Researcher: The target is an HTH marR-type domain-containing protein: MANEKDQVLAELGKVIQGYQAAVDDSDRESARLLGVNETDLRCLELLLDAEELSPRELSRLLGLTTGSVTAMLDRLEKLDLLTRAPHPVDRRKSVVKVTPEGSRRCYELMAPLIEDGARELGAKYSAEQLELVMDFLRATTALQTRHTERLRALRGQ
The starting design is a 64-residue minibinder: DDDDDEELIAKAIEAAKKQGNRLGMIAKQYAKSLKAEGRPLTPEEKEFQREMANRLIEMLKENQ

This is the structural model for those sequences.
């Protein structure tokens, strides 16, 4: 028989699936508002988090071929959402950064959710409870990342 | 005035960045990318930086 922990884990799985669907929905709408596809949006989010990334790093993080990254960067640069500049240490290499316009548009789309979350979750949970949630999210992120690599390996076969 | 606004904006961005705040990181990137343009800020760009700073200040107050 399933014990109480098994039942809670099953319910947790349903809650996680609902959250993932909500994130997918908002990402889709954000991409539409920016006039980009969802992979393009992921690229912009990576650049906002890391400030700058090389095309090679983007290829690895997004699971795209070098040619697909080049096409994506060309498209996004034409939209004035990102730019390419010489690498600060090795000028023969390039780095990719979000433009002022790209940063502004992403900020406007992201800020309400981040502000609502800080206010509402901060009021609802103690710091100790949030640390537990962070530990949980780190664990599930590691599981998901490992699975993504597994799936990418299957595609390569 | 303009001097007070610039000081407020810089303080808000720096405080948010030190806390690892995601909006603070984006605000820093926006300011950095504007500096790289090498021209005076437009009135719209100045207003947006002020908006970002005010939002950061409100978030920092809520997290005290």
């Amino acid at each position: 028989m399933a014990n109480e922990k098994d039942q809670v884990l099953a319910e947790l799985g349903k809650v996680i699936q609902g959250y993932q669907a909500a994130v997918d929905d908002s990402d889709r709408e954000s991409a539409r508002l920016l006039g980009v596809n969802e992979t393009d949006l992921r690229c912009l989010e990576l650049l906002l988090d890391a400030e700058e990334l090389s095309p090679r790093e983007l290829s690895r993080l997004l699971g795209l071929t070098t040619g697909s990254v080049t096409a994506m960067l060309d498209r996004l640069e034409k939209l004035d959402l990102l730019t390419r500049a010489p690498h600060p240490v090795d000028r023969r290499k390039s780095v990719v950064k979000v433009t002022p316009e790209g940063s502004r548009r992403c900020y406007e789309l992201m800020a309400p959710l981040i502000e609502d979350g800080a206010r509402e979750l901060g009021a609802k949970y103690s710091a100790e409870q949030l640390e537990l949630v962070m530990d949980f999210l780190r664990a599930t992120t590691a599981l998901q990342t490992r699975h993504t690599e597994r799936l990418r390996a299957l595609r390569g076969q | 005035d303009d001097d007070d606004d610039e000081e407020l904006i810089a303080k808000a961005i720096e405080a948010a960045k030190k806390q690892g705040n995601r909006l603070g990181m984006i605000a820093k990137q926006y300011a950095k990318s504007l500096k790289a343009e090498g021209r005076p800020l437009t009135p719209e760009e100045k207003e947006f930086q002020r908006e970002m700073a005010n939002r950061l200040i409100e978030m920092l107050k809520e997290n005290q």
Where do they meet?

Modeller: The binder's second and third helices lie against a mostly helical site. It includes the target's L48, P100, Y107, M110, A111 and I114, bordered by acidic D49, E51 and E115. Every verdict on binding comes from a predicted interface, so outcomes and structures alike are computed, not measured.

Researcher: What do L23Y and E62D do to the binder?

Modeller: L23, in helix 2, rests against the target's Y107, A111 and I114, while E62, in helix 3, grazes R119. The mutant comes out behind in the prediction, with no reliable binding mode. Tyrosine may be too bulky here, though E62D could contribute.

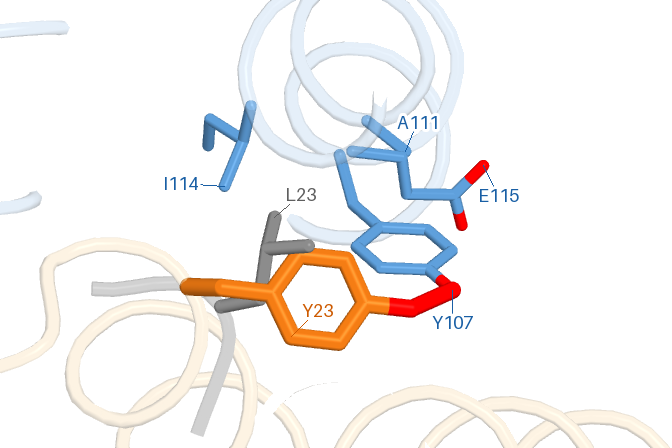
L23Y near the target's Y107, A111, I114 and E115, with the old side chain gray, the new one orange and target residues blue. In every panel, a dashed line is a polar contact in that particular model; only those that persist from model to model count as bonds in the text.

Researcher: And L23Y with R22A?

Modeller: The binder's R22 forms a salt bridge with D49 and lies against M110 and I114. This pair also falls behind, again without a dependable pose. Suspicion rests on the shared tyrosine.

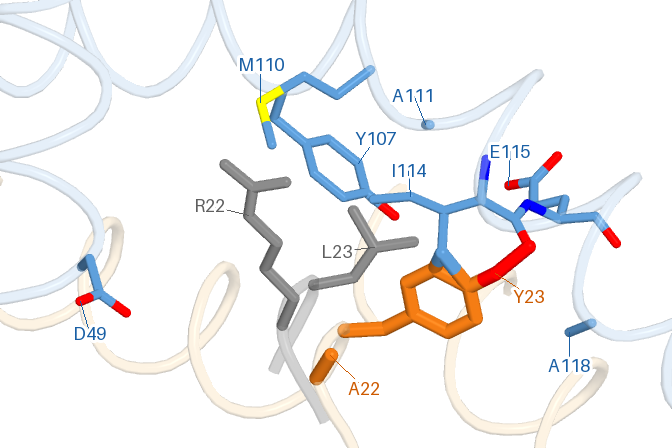
L23Y and R22A near the target's D49, Y107, M110 and I114.

Researcher: What about M25K and S33G?

Modeller: Both are in helix 2, where M25 has no lasting target contact and S33 touches P100. The mutant comes out ahead and becomes the parent sequence. K25 brushes L48 and D49, and G33 only skims P100. The binder's I26 gains S103, while its Q29 loses a hydrogen bond to L47's backbone. Lysine plausibly suits the acidic neighborhood, but neither edit is isolated.

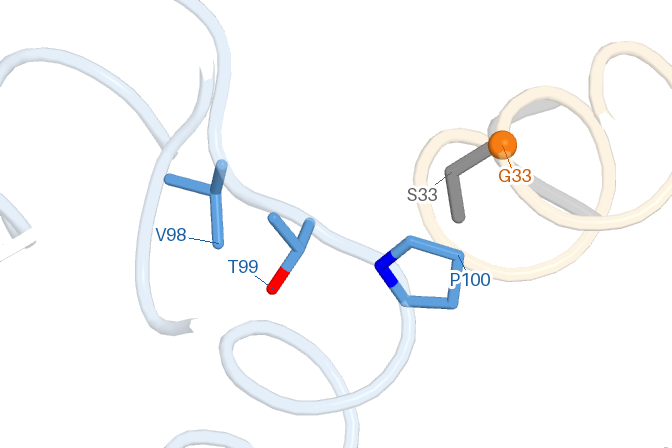
S33G near the target's V98, T99 and P100.

Researcher: How does N63Q fare?

Modeller: N63, at the end of helix 3, lightly touches A118 and G122. The prediction is about level, so the parent sequence stays. Q63 grazes only A118, and the binder's K32 loses its salt bridge with E51, apparently at little cost.

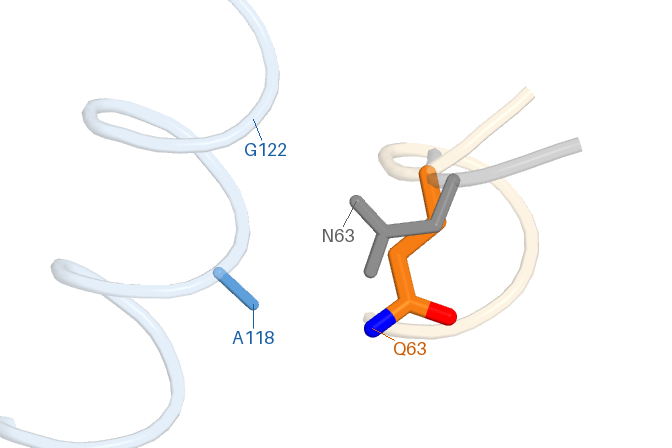
N63Q near the target's A118 and G122.

Researcher: And K32D with F48T?

Modeller: K32, in helix 2, pairs with E51, and F48, in helix 3, covers R104, Y107 and E108. The prediction puts this mutant ahead, making it the parent sequence. D32 has no regular partner, T48 keeps only R104, and the binder's R22 leaves M110. These losses don't explain the gain.

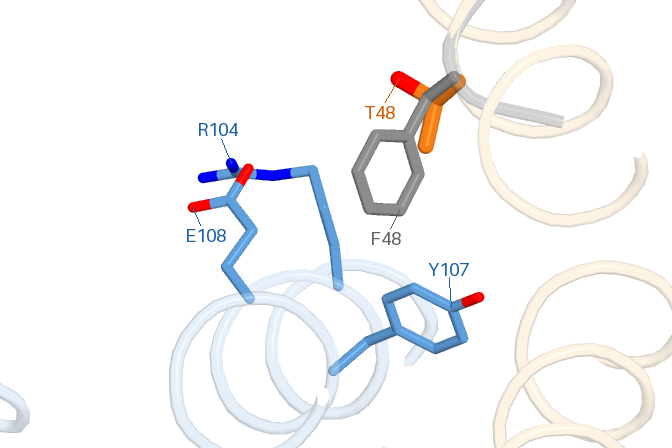
F48T near the target's R104, Y107 and E108.

Researcher: What happens with R22Q and I26L?

Modeller: R22 now touches I114, while I26 nestles among L48, S103, Y107 and M110. The pair comes out behind. Q22 retains I114, but L26 misses S103. Isoleucine's branching may fit better, although the glutamine could share the blame.

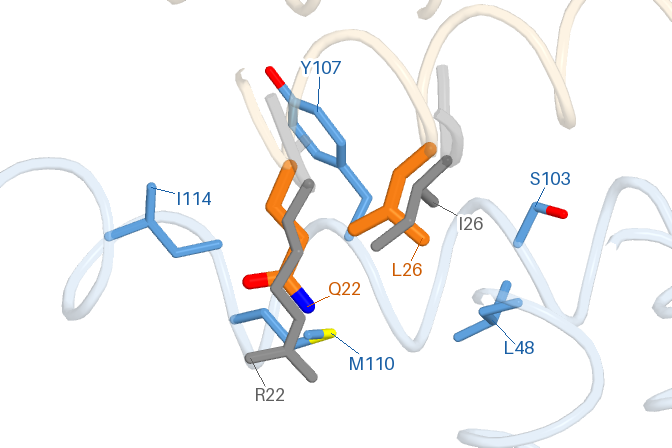
I26L and R22Q near the target's L48, S103, Y107, M110 and I114.

Researcher: How about L34M and E37N?

Modeller: Late in helix 2, L34 leans on P100 and E37 just reaches it. This mutant lands far behind in the prediction. M34 still meets P100, and N37 drifts clear. Leucine may suit the proline ring better than flexible methionine, but such small contact changes hardly explain the drop.

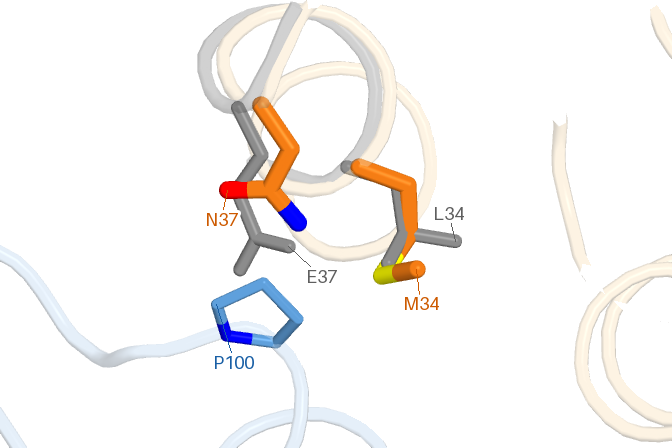
L34M and E37N near the target's P100.

Researcher: And K25A with E62S?

Modeller: In this parent sequence, K25 makes a salt bridge with D49 and hydrogen-bonds to its backbone, while E62 skims R119. The result is roughly even, and the edits aren't kept. Neither new residue holds a contact, though the binder's R22 gains M110 and its R55 gains A111. The D49 bridge seems dispensable.

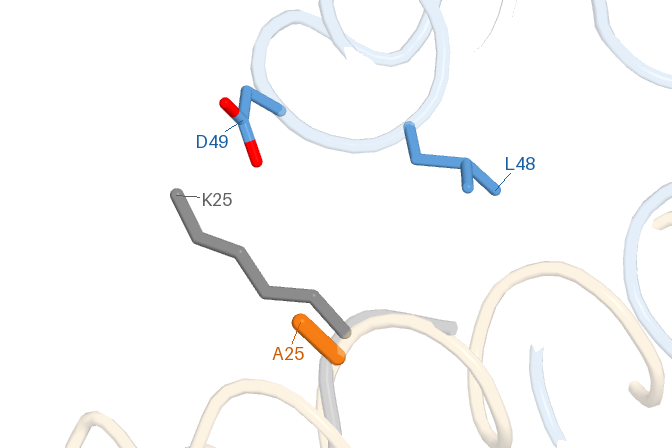
K25A near the target's L48 and D49.

Researcher: What do L23G and E62I do?

Modeller: They replace the leucine against Y107, A111 and I114, and the glutamate beside R119. The prediction places the mutant behind. I62 settles against R119, but G23 scarcely reaches Y107 and I114. Glycine probably leaves a nonpolar gap and loosens the helix.

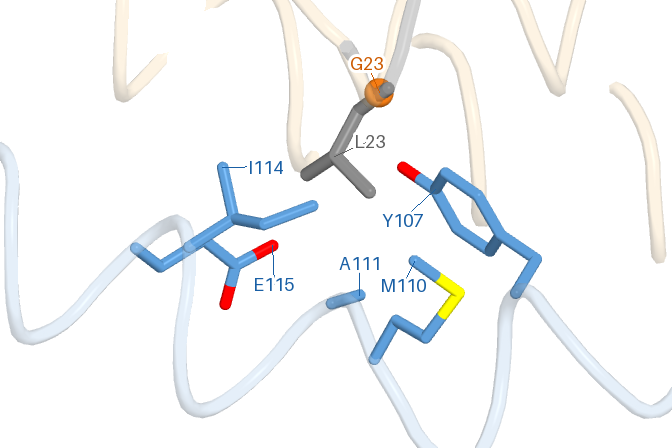
L23G near the target's Y107, A111 and I114.

Researcher: And L23E with E37D?

Modeller: That same leucine changes, along with the glutamate at P100's edge. This one comes out far behind. E23 keeps leucine's neighbors and hydrogen-bonds to Y107, but sits close to the target's E115. D37 loses P100, and the binder's M52 loses its backbone hydrogen bond to Y107. Charge repulsion and a partly buried acid are likely costs.

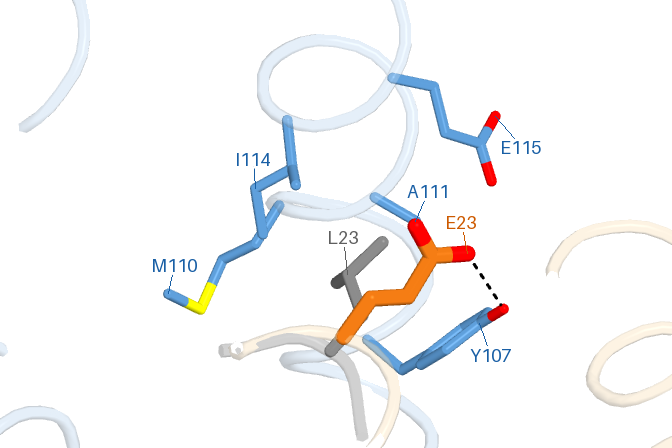
L23E near the target's Y107, A111, I114 and E115.

Researcher: What about R55F and N63Y, in helix 3?

Modeller: R55 forms a salt bridge with E115, and N63 grazes A118. The mutant trails the parent sequence. F55 lies against A111 and E115, and Y63 against A118. The added aromatic contact may not repay the lost charge pair.

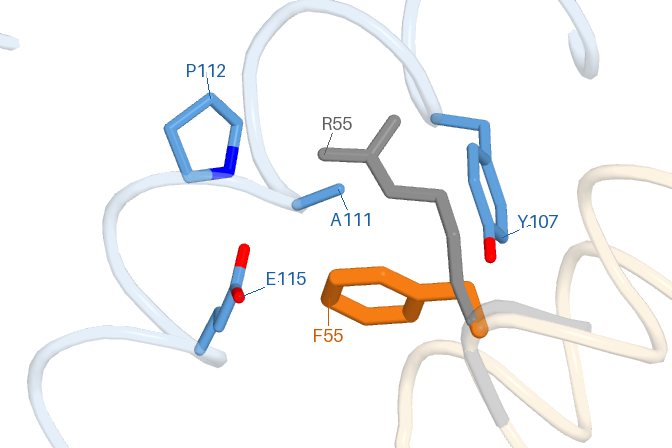
R55F near the target's Y107, A111 and E115.

Researcher: And K25W with L56V?

Modeller: K25 holds D49, while L56, in helix 3, brushes Y107. Together the edits come out behind. V56 still brushes Y107, W25 moves onto E51, and the binder's K17 loses its bridge to E51. Since a mutant with A25 holds level, tryptophan's bulk or valine's poorer helix preference is a likelier cause than losing D49.

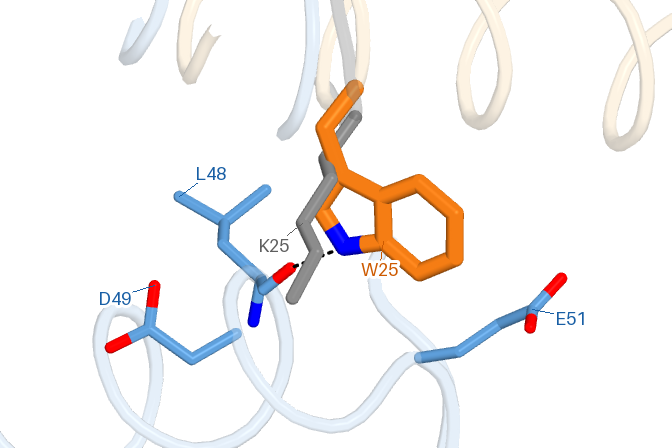
K25W near the target's L48, D49 and E51.

Researcher: How do Q29H and L34F fare?

Modeller: Q29, in helix 2, hydrogen-bonds to L48's backbone and touches L48 and E51. L34 sits on P100. The prediction leaves this mutant far behind. H29 keeps L48 but loses the hydrogen bond and E51, while F34 stays on P100. The missing bond may matter, but so may leucine's shape, as both mutants replacing L34 drop sharply.

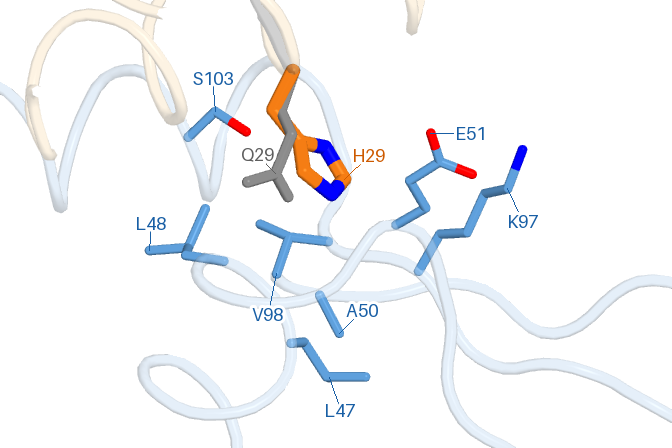
Q29H near the target's L47, L48 and E51.

Researcher: And K17A alone?

Modeller: K17, in helix 1, makes a salt bridge with E51. The mutant comes out ahead and is the new parent sequence. A17 has no lasting target contact, so the contacts don't explain the benefit. Perhaps alanine steadies the helix, and an exposed bridge is worth little.

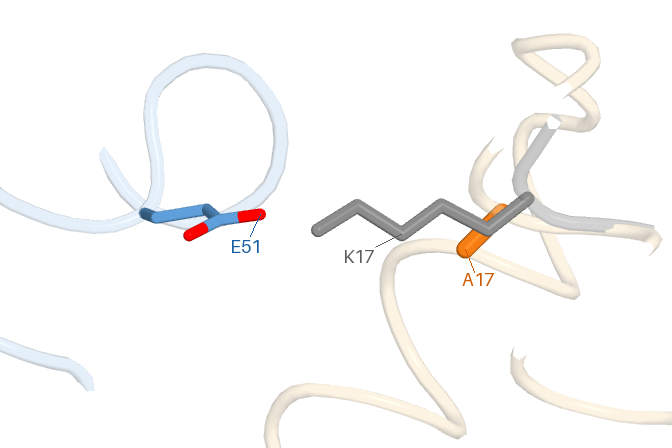
K17A near the target's E51.

Researcher: What about L23Y with I26L?

Modeller: Between them, L23 and I26 cover L48, S103, Y107, M110, A111 and I114. The mutant finishes far behind, with no trustworthy pose. All three mutants carrying Y23 lack one, which suggests the ring doesn't fit.

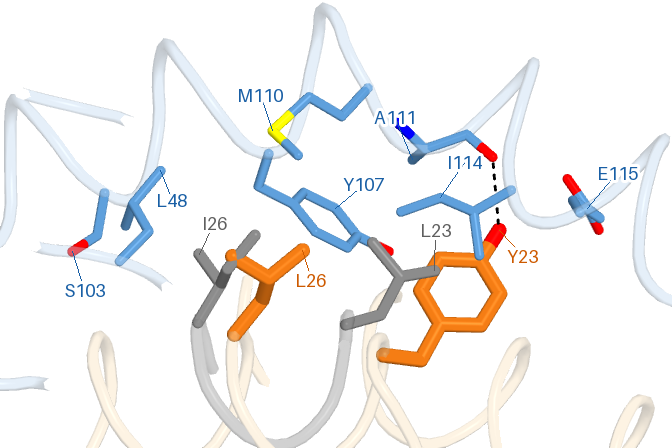
L23Y and I26L near the target's L48, Y107, M110 and I114.

Researcher: And K25P with K28Q?

Modeller: K25 binds D49, while K28, also in helix 2, has no regular partner by now. This pair comes out far behind in the prediction. Neither replacement holds a contact. The binder's L23, A27 and R55 gain neighbors, while its M59 leaves A118. Proline inside the helix probably distorts it and shifts the interface.

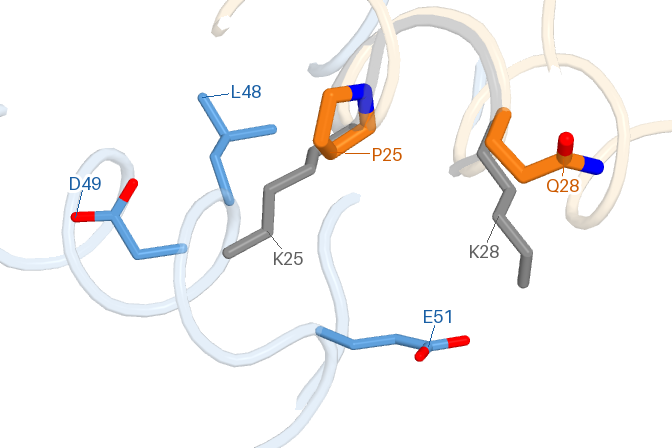
K25P and K28Q near the target's L48, D49 and E51.

Researcher: What do E37Q and N63Q do?

Modeller: E37 skims P100, and N63 skims A118 and G122. The prediction hardly moves, so the parent sequence stands. Q37 still grazes P100, and Q63 only A118. Both edge positions appear to tolerate glutamine.

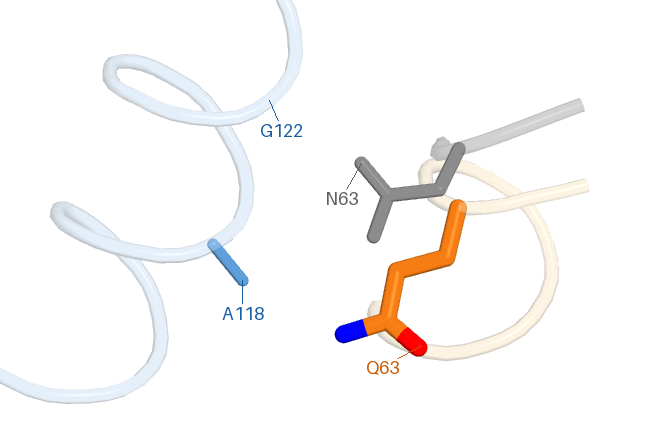
N63Q near the target's A118 and G122.

Researcher: And E6M with R22P?

Modeller: E6, in helix 1, has no steady partner on the target, while R22 lies against M110 and I114. The mutant comes out ahead and is kept. M6 stays clear, P22 retains I114, and the binder's R55 gains Y107. Proline often suits a helix's first turn and may stiffen the start of helix 2, though M6 could contribute.

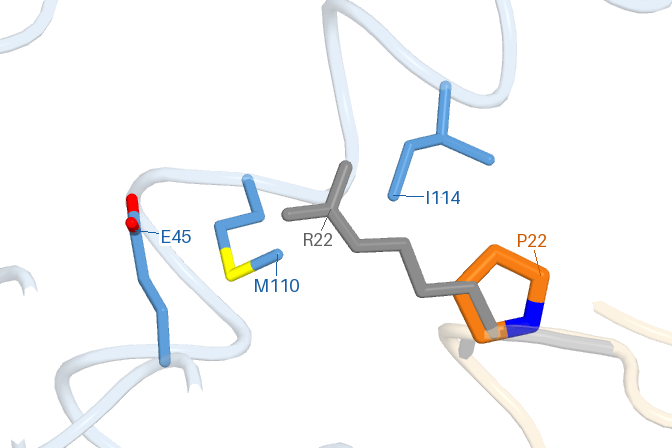
R22P near the target's E45, M110 and I114.

Researcher: Which design is best overall?

Modeller: That mutant, which has a confidently modelled interface and comes out far ahead of the start in the prediction. It carries E6M, K17A, R22P, M25K, K32D, S33G and F48T: DDDDDMELIAKAIEAAAKQGNPLGKIAKQYADGLKAEGRPLTPEEKETQREMANRLIEMLKENQ

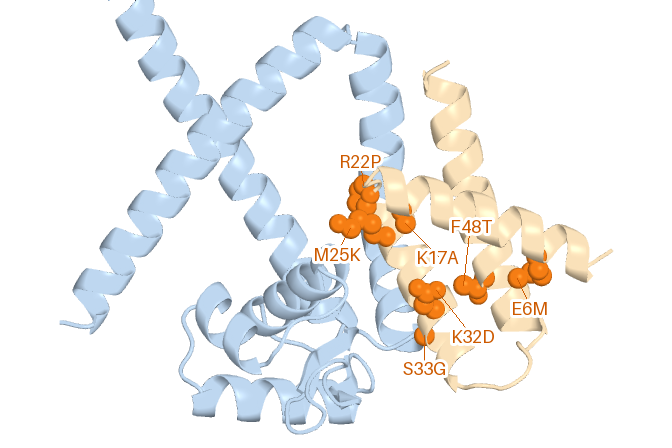
The final complex, with the target pale blue, the binder pale orange and side chains that differ from the start as orange spheres.

Researcher: So what does this target want from a binder?

Modeller: The predictions favor medium-sized aliphatic side chains at the center: the binder's L23 against Y107, A111 and I114, I26 among L48, S103, Y107 and M110, and L34 on P100. Its aromatic Y30 covers P100, S103 and R104, M52 meets Y107, and M59 meets E115 and A118, though those three are never varied.

For polar contacts, they favor Q29 bonding to L48's backbone and R55 pairing with E115. The salt bridges from positions 17, 25 and 32 look optional. Proline appears welcome at 22 but not at 25. The predictions argue against tyrosine, glycine or an acid at 23, and against replacing L34, although each of those lessons comes from paired edits.